# A nanobody against the helices and loops of an XRE-family regulator

The chemical problem at this site was to cover leucine, isoleucine and phenylalanine side chains, spread over helices and loops, while accommodating the polar backbone groups among them. Burying nonpolar surface is generally favorable, but a buried amide or carbonyl needs a partner to replace the water it loses. The target was a bacterial DNA-binding transcriptional regulator of the XRE family, possibly one domain of it, and the binder was a nanobody. All structures and changes in binding came from computation, not from measurement.

Target sequence: MKDYSILKNNFGLHIKKIREAKGFSLLEVDRRCDLDESNISKIENGKVNIQLSTIFELAKGLGVEPKELLDFEI

Starting nanobody: QLQLVESGGGLVQAGGSMRLSCAASGTIDDLLLGWHRQAPGKQRELVAKILVDLTVYDDSVKGRFTISRDNTKNTVYLQMNSLKVEDTAVYYCAAVDLEAGFEQYWGQGTQVTVSS

The two are predicted to dock like this:
């Protein structure tokens, strides 16, 4: 049986790395998109499923092209 | 359970082209789709992935391979041009359902052999 939590965690770690490389707090990302600090934190820690639209909101909040969010280990 | 079936593999001369297809048993519209490959004695590695029209390629295939999809046929493709012997591998289709907890599905693979 496959363990899908690894993919969620890898995605979350990738998001966190991008945010930290830009020097953004969770609040700064919140201010730039329609995701709040709590949701961003949960995403980064692999705690939630995400919708397709969340990819685009994260890219908006992080100030990157959406395809950069796909560059995580599958 | 989504099922993925690869086709289009075979033997091809170096410098040649080949197109792989991956037929899905259900809708692929919102899935993160990809191609991976595994050469003999090596670990499986990413080749390309696509979400909607967003694409990511491994550096070893950039400019030579193109991932695409046809949502009306629930099919994802890999167009492989300027093939090299190093591209010899079993190619696997994969899908990730982000909304279903990043659930992942794999095909059985199709062999691609590039001869010099």
């Amino acid at each position: 049986m496959k363990d899908y939590s690894i993919l969620k965690n890898n995605f979350g770690l990738h998001i966190k790395k991008i945010r930290e490389a830009k020097g953004f707090s969770l609040l700064e990302v919140d201010r730039r998109c329609d995701l709040d600090e709590s949701n961003i934190s949960k995403i980064e820690n692999g705690k939630v499923n995400i919708q397709l639209s969340t990819i685009f909101e994260l890219a908006k909040g992080l100030g990157v092209e959406p395809k950069e969010l796909l560059d995580f280990e599958i | 359970q989504l099922q993925l079936v690869e086709s289009g593999g075979g033997l091809v001369q170096a410098g040649g082209s080949m197109r792989l297809s991956c037929a899905a048993s259900g809708t692929i519209d919102d899935l993160l789709l990809g191609w991976h490959r595994q050469a003999p004695g090596k670990q499986r590695e990413l080749v390309a992935k696509i979400l909607v029209d967003l694409t990511v390629y491994d550096d070893s295939v950039k400019g030579r391979f193109t991932i695409s999809r046809d949502n009306t046929k629930n099919t994802v493709y890999l167009q492989m041009n300027s093939l090299k012997v190093e591209d010899t591998a079993v190619y696997y289709c994969a899908a990730v359902d982000l909304e279903a907890g990043f659930e992942q599905y794999w095909g059985q693979g199709t062999q691609v052999t590039v001869s010099s």

Numbering ran sequentially along each chain, without an antibody scheme. In the starting model, CDR2 residues L51, V52 and L54 lay across a target patch that included L52, I55, F56 and L70. CDR3 followed the target's N49–Q51 loop and set F102 against the helix bearing target L7, K8 and F11. Every mutation was made in the nanobody, and each mutant was compared with the template, the best design up to that point.

## CDR1 and the CDR3 glycine

The first mutant combined L32->Y, G101->T and Y105->G, and it underperformed the template in silico by a wide margin. In the template, L32 of CDR1 rested against target L70 and F72, the G101 backbone hydrogen-bonded to target N49, and Y105 had no consistent partner on the target. The mutant could not be placed reliably, so its contacts were unknown. A bulkier residue at 32 or an altered CDR3 shape could have been responsible, but the three effects could not be separated.

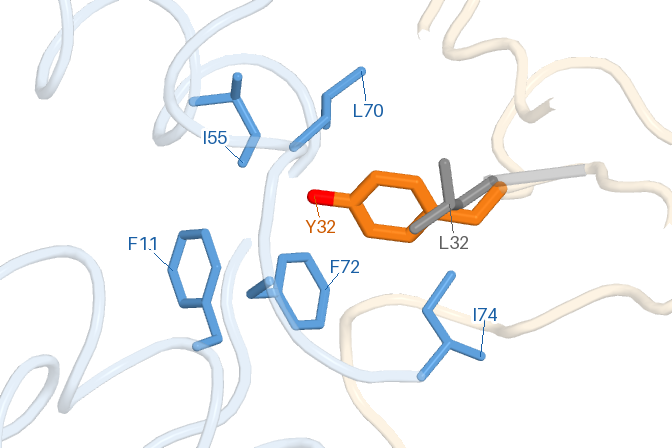
L32->Y is overlaid on the template's pose, with the old side chain in gray, the new one in orange, and target F11, I55, L70, F72 and I74 in blue. In every panel, a dashed line is a polar contact in that particular model; the description keeps to bonds found in a majority of the models.

With G101->L alone, predicted binding was weaker. Leucine kept the backbone hydrogen bond to target N49 but added no contact, while binder Q104 lost both its hydrogen bond and its packing with target Y4. Glycine fits tight spaces and adopts backbone angles that strain other residues, so a side chain here may have disturbed the loop.

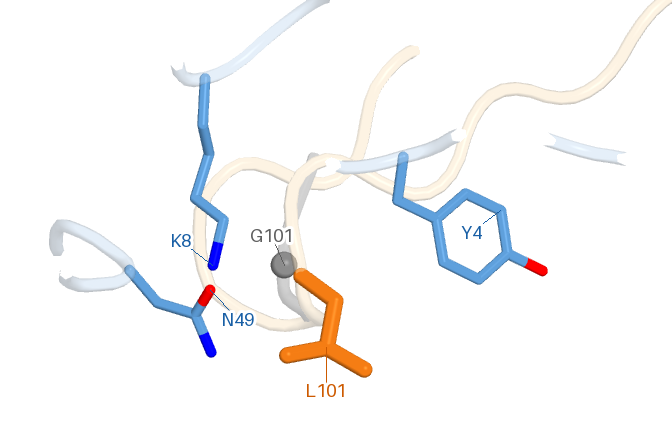
G101->L is shown with target Y4, K8 and N49.

G101->P was expected to reduce affinity sharply. Glycine had bonded to target N49 through its backbone, whereas the proline mutant had no dependable bound arrangement. Proline restricts backbone rotation and lacks an amide hydrogen, so this result also suggested that the loop relied on glycine's geometry.

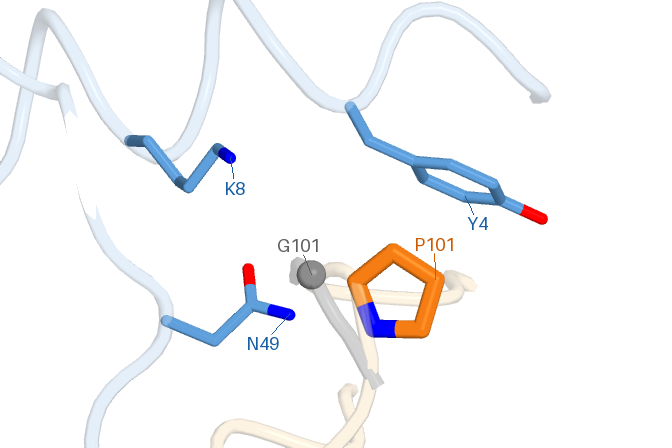
G101->P is shown beside target Y4, K8 and N49.

## CDR2 at the nonpolar patch

The L54->D mutant showed far weaker predicted binding. The leucine had lain against target F56, P66 and K67, and with aspartate the nanobody's placement became uncertain. Although the target lysine might seem to invite an acid, the two rings and the lysine's methylene chain offer a largely nonpolar surface. Stripping water from a carboxylate there probably cost more than a charge pair could repay.

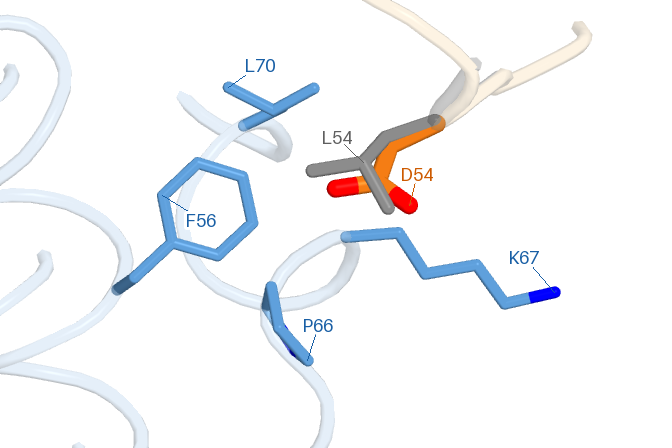
L54->D is overlaid on the template's pose near target F56, P66, K67 and L70.

## CDR3 along the target's N49–Q51 loop

Together, E99->R, G101->R and F102->L underperformed badly in silico. In the template, E99 made backbone hydrogen bonds to target N49 and I50 and touched Q51, G101 bonded to target N49, and F102 nestled among target L7, K8, F11, I50 and F72. The mutant gave no trustworthy complex. Losing the aromatic ring, losing the glycine and adding positive charge were all plausible causes.

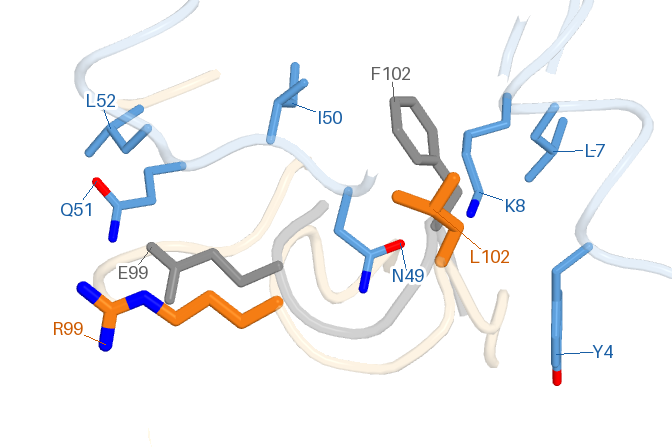
F102->L and E99->R are overlaid on the template's pose with target Y4, L7, K8, N49, I50, Q51 and L52.

L98->M was expected to enhance affinity, and this mutant replaced the starting design as the template. Methionine kept leucine's contacts with target I50 and I55 and added a main-chain hydrogen bond to the I50 backbone. Binder E99 also gained a bond to the backbone of target L52, although framework H36 lost contact with target I74. The flexible, unbranched side chain may have let the two backbones settle into better register.

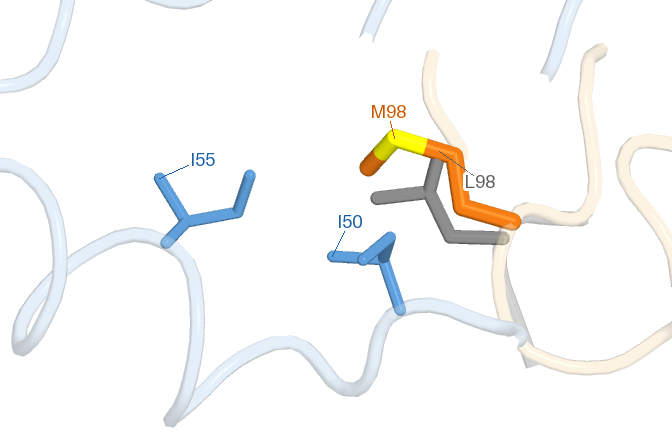
L98->M is shown with target I50 and I55.

After M98->T, predicted binding was much weaker. Methionine had both packed against target I50 and I55 and bonded to the I50 backbone, but the threonine mutant could not be positioned with any certainty. Short, polar and branched near the backbone, threonine probably could not fill the space against the two isoleucines.

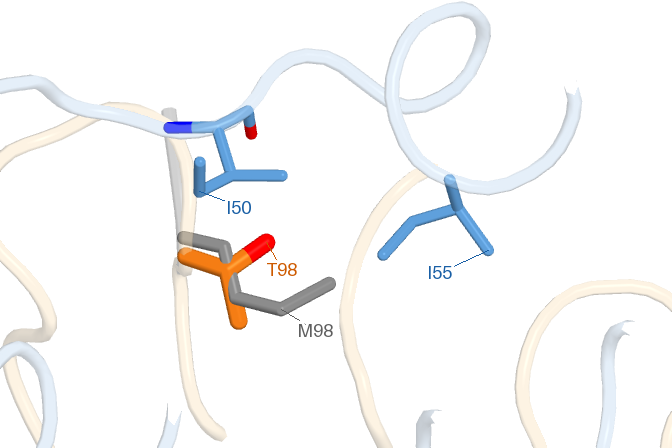
M98->T is overlaid on the template's pose beside target I50 and I55.

The E103->P mutant outperformed the template in silico and was carried forward. Proline touched target Y4, as glutamate had. Binder G101 lost its hydrogen bond to target N49, and binder Q104 lost its bond and packing with target Y4, so the contacts did not explain the gain. One possibility was that proline stiffened CDR3 in a shape suited to the site.

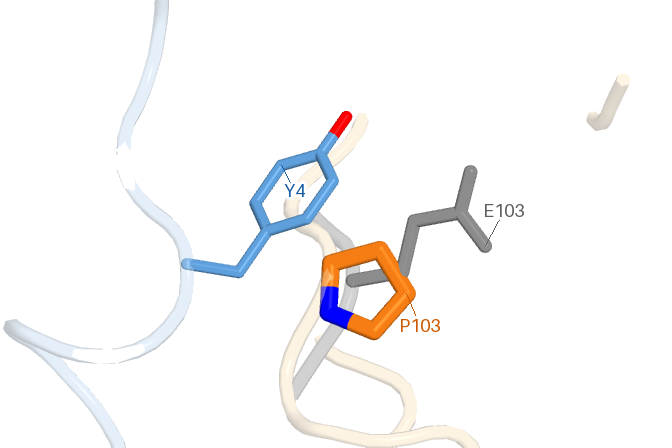
E103->P is shown next to target Y4.

E99->S left predicted binding about the same, and the template was retained. Serine preserved the backbone hydrogen bonds to target N49 and I50 but gave up glutamate's contact with target Q51 and its bond to target L52. Elsewhere, G101 regained its bond to target N49, and L54 parted from target L70. Position 99 appeared to contribute mainly through its backbone.

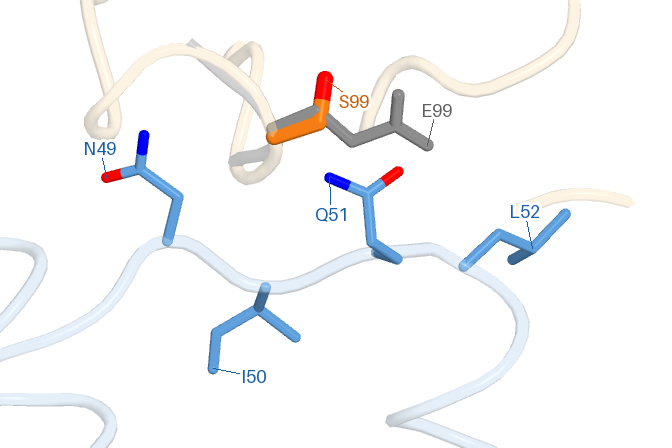
E99->S is shown with target N49, I50, Q51 and L52.

On its own, G101->R made predicted binding far weaker. In this template the glycine only grazed target Y4, K8 and N49, whereas arginine lay against N49 and formed a backbone hydrogen bond to it. Binder M98 reached target F11 but lost I55, and binder L54 and F102 lost target L70 and F72, respectively. The local gain seemed to come at the expense of nonpolar packing elsewhere. Like leucine and proline, arginine pointed to a need for glycine's small size or backbone freedom.

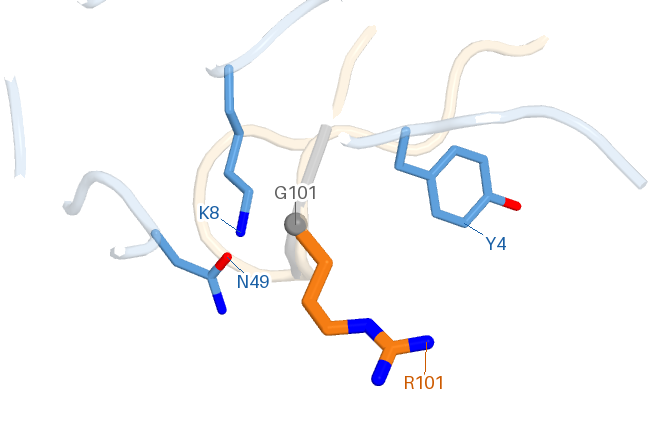
G101->R is shown with target Y4, K8 and N49.

## CDR2 and CDR3 around the target's C-terminal tail

With K49->H, the mutant performed on a par with the template in silico and was not kept. The binder's lysine had hydrogen-bonded to the backbones of target L70 and F72 and touched I74, while histidine retained only the L70 bond. Binder V56 gained contact with target L70, and V96 and W106 with target I74, but binder L51 and F102 lost target I55 and F72, respectively. These gains and losses may have roughly cancelled.

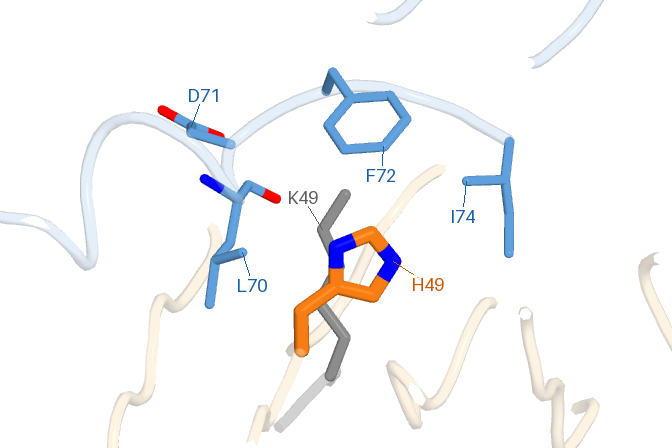
K49->H is shown with target L70, D71, F72 and I74.

The combination of L51->I, L54->A and F102->W was expected to reduce affinity greatly. Binder L51 had covered target L52, I55 and L70, L54 had spanned target F56, P66, K67 and L70, and F102 had sat among target L7, K8, F11, I50 and F72. No reliable binding mode emerged for the mutant. All three replacements were hydrophobic, which suggested that size and shape mattered too, though no single mutation could be blamed.

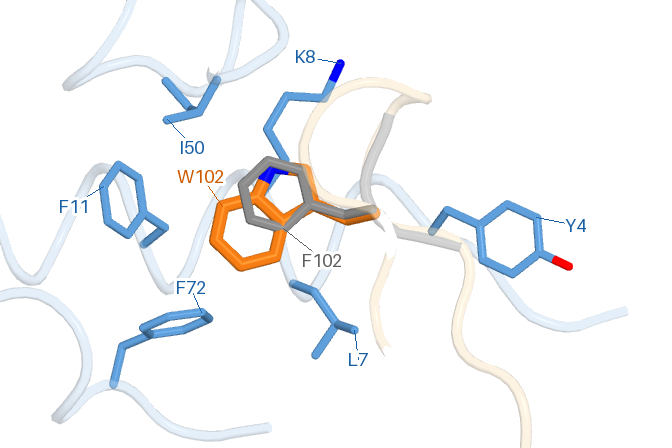
F102->W is overlaid on the template's pose among target Y4, L7, K8, F11, I50 and F72.

The combination of V96->L, E99->S and Q104->L gave stronger predicted binding and became the template. Residue 96 shifted from target L7 to F72, while L104 kept glutamine's contact with target L7 and added I74. S99 held the backbone bonds to target N49 and I50 and the contact with Q51, but not the bond to target L52. Binder G101 recovered its bond to target N49, and F102 lost target F72. Since E99->S alone had been neutral, better nonpolar coverage of the tail by the leucines was a reasonable inference, although neither was tested separately.

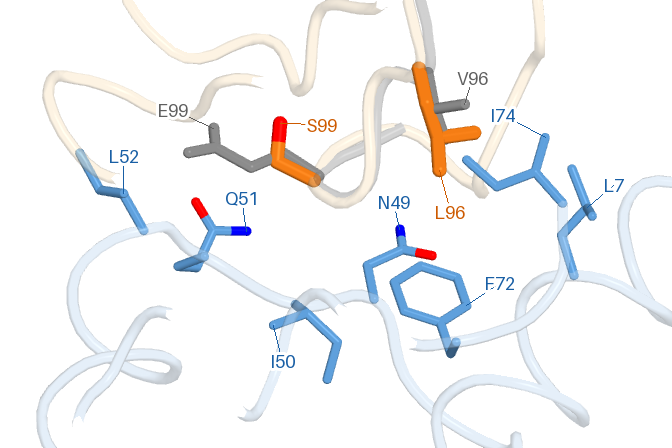
E99->S and V96->L are shown with target L7, N49, I50, Q51, L52, F72 and I74.

## CDR3 residues 96 to 99

S99->D made little difference to predicted binding, so serine stayed. Aspartate formed the same backbone hydrogen bonds to target N49 and I50 and likewise touched target Q51, while binder H36 lost contact with target I74. The similar results for glutamate, serine and aspartate supported a role for the main chain, with no evident need for negative charge.

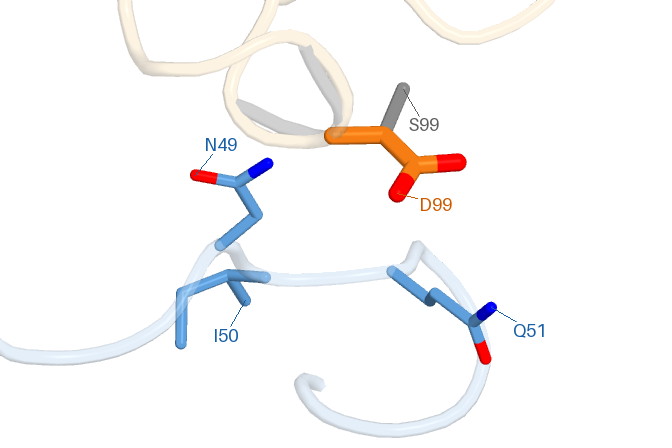
S99->D is shown beside target N49, I50 and Q51.

The L96->I mutant roughly matched the template in silico and was not adopted. Leucine had touched target F72, whereas isoleucine met target L7 and I74. In turn, binder F102 regained target F72 and L104 released target I74. The nanobody's nonpolar side chains seemed to trade partners while covering much the same surface.

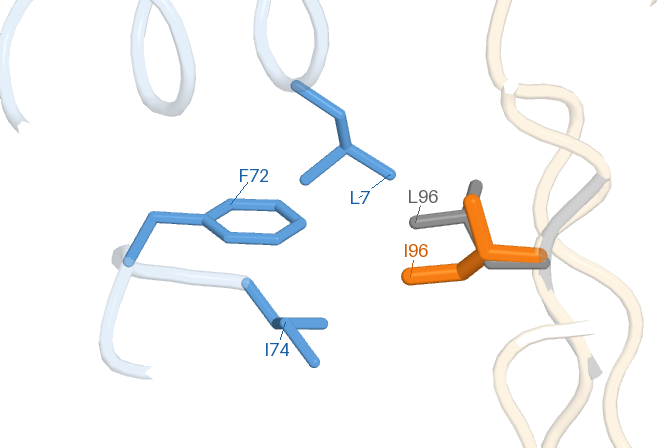
L96->I is shown with target L7, F72 and I74.

M98->F underperformed in silico, leaving methionine in place. In this template methionine touched target I55 and bonded to the I50 backbone, and phenylalanine kept both interactions while adding packing against target F11, I50 and F72. Binder D30 gained contact with target L52, and K49 and V56 with target L70, but L51 and L54 lost target I55 and L70, respectively. The rigid ring may have shifted the CDR2 leucines out of their best fit, a cost that the added contacts apparently did not offset.

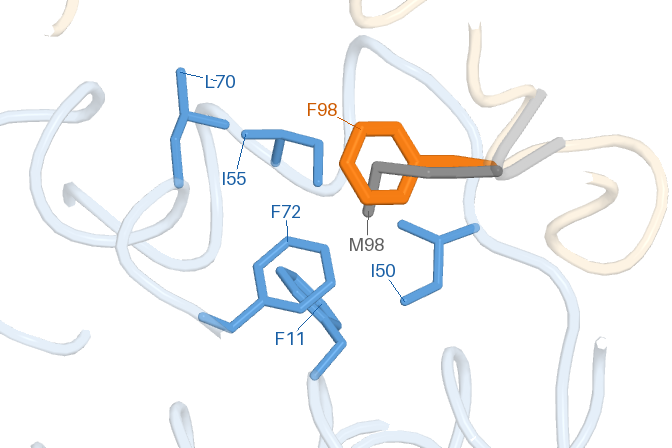
M98->F is shown among target F11, I50, I55, L70 and F72.

## The whole interface

The best design carried V96->L, L98->M, E99->S, E103->P and Q104->L, all in CDR3. Its predicted binding was far stronger than that of the starting nanobody, and its interface was modelled with confidence.

Final nanobody: QLQLVESGGGLVQAGGSMRLSCAASGTIDDLLLGWHRQAPGKQRELVAKILVDLTVYDDSVKGRFTISRDNTKNTVYLQMNSLKVEDTAVYYCAALDMSAGFPLYWGQGTQVTVSS

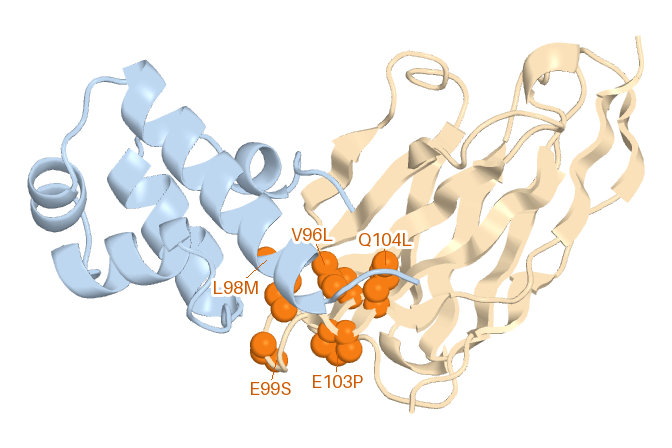
The final complex is shown with the target in pale blue, the nanobody in pale orange, and the side chains that differ from the start as orange spheres.

The predictions favored a closely fitted nonpolar surface, supported by hydrogen bonds to the target's backbone. On the binder, L51 and L54 covered the patch around target I55, F56 and L70, while L32, L96 and L104 lined the target's tail and F102 met the helix at target L7 and F11. Position 96 accepted either leucine or isoleucine. Position 98 did best with flexible methionine, ahead of leucine, threonine and phenylalanine.

For the polar contacts, the models accepted glutamate, serine or aspartate at binder position 99, whose backbone paired with target N49 and I50. Either lysine or histidine served at binder position 49, facing the backbone of target L70. Glycine at 101 and proline at 103 were favored, probably for the shape they gave CDR3.

The predictions argued against replacing G101, placing an acid at 54, or using a short polar or bulky aromatic residue at 98. Changes at binder L32, L51 and F102 fared poorly only in combinations and were never tried alone, so keeping them was the cautious choice rather than a demonstrated requirement.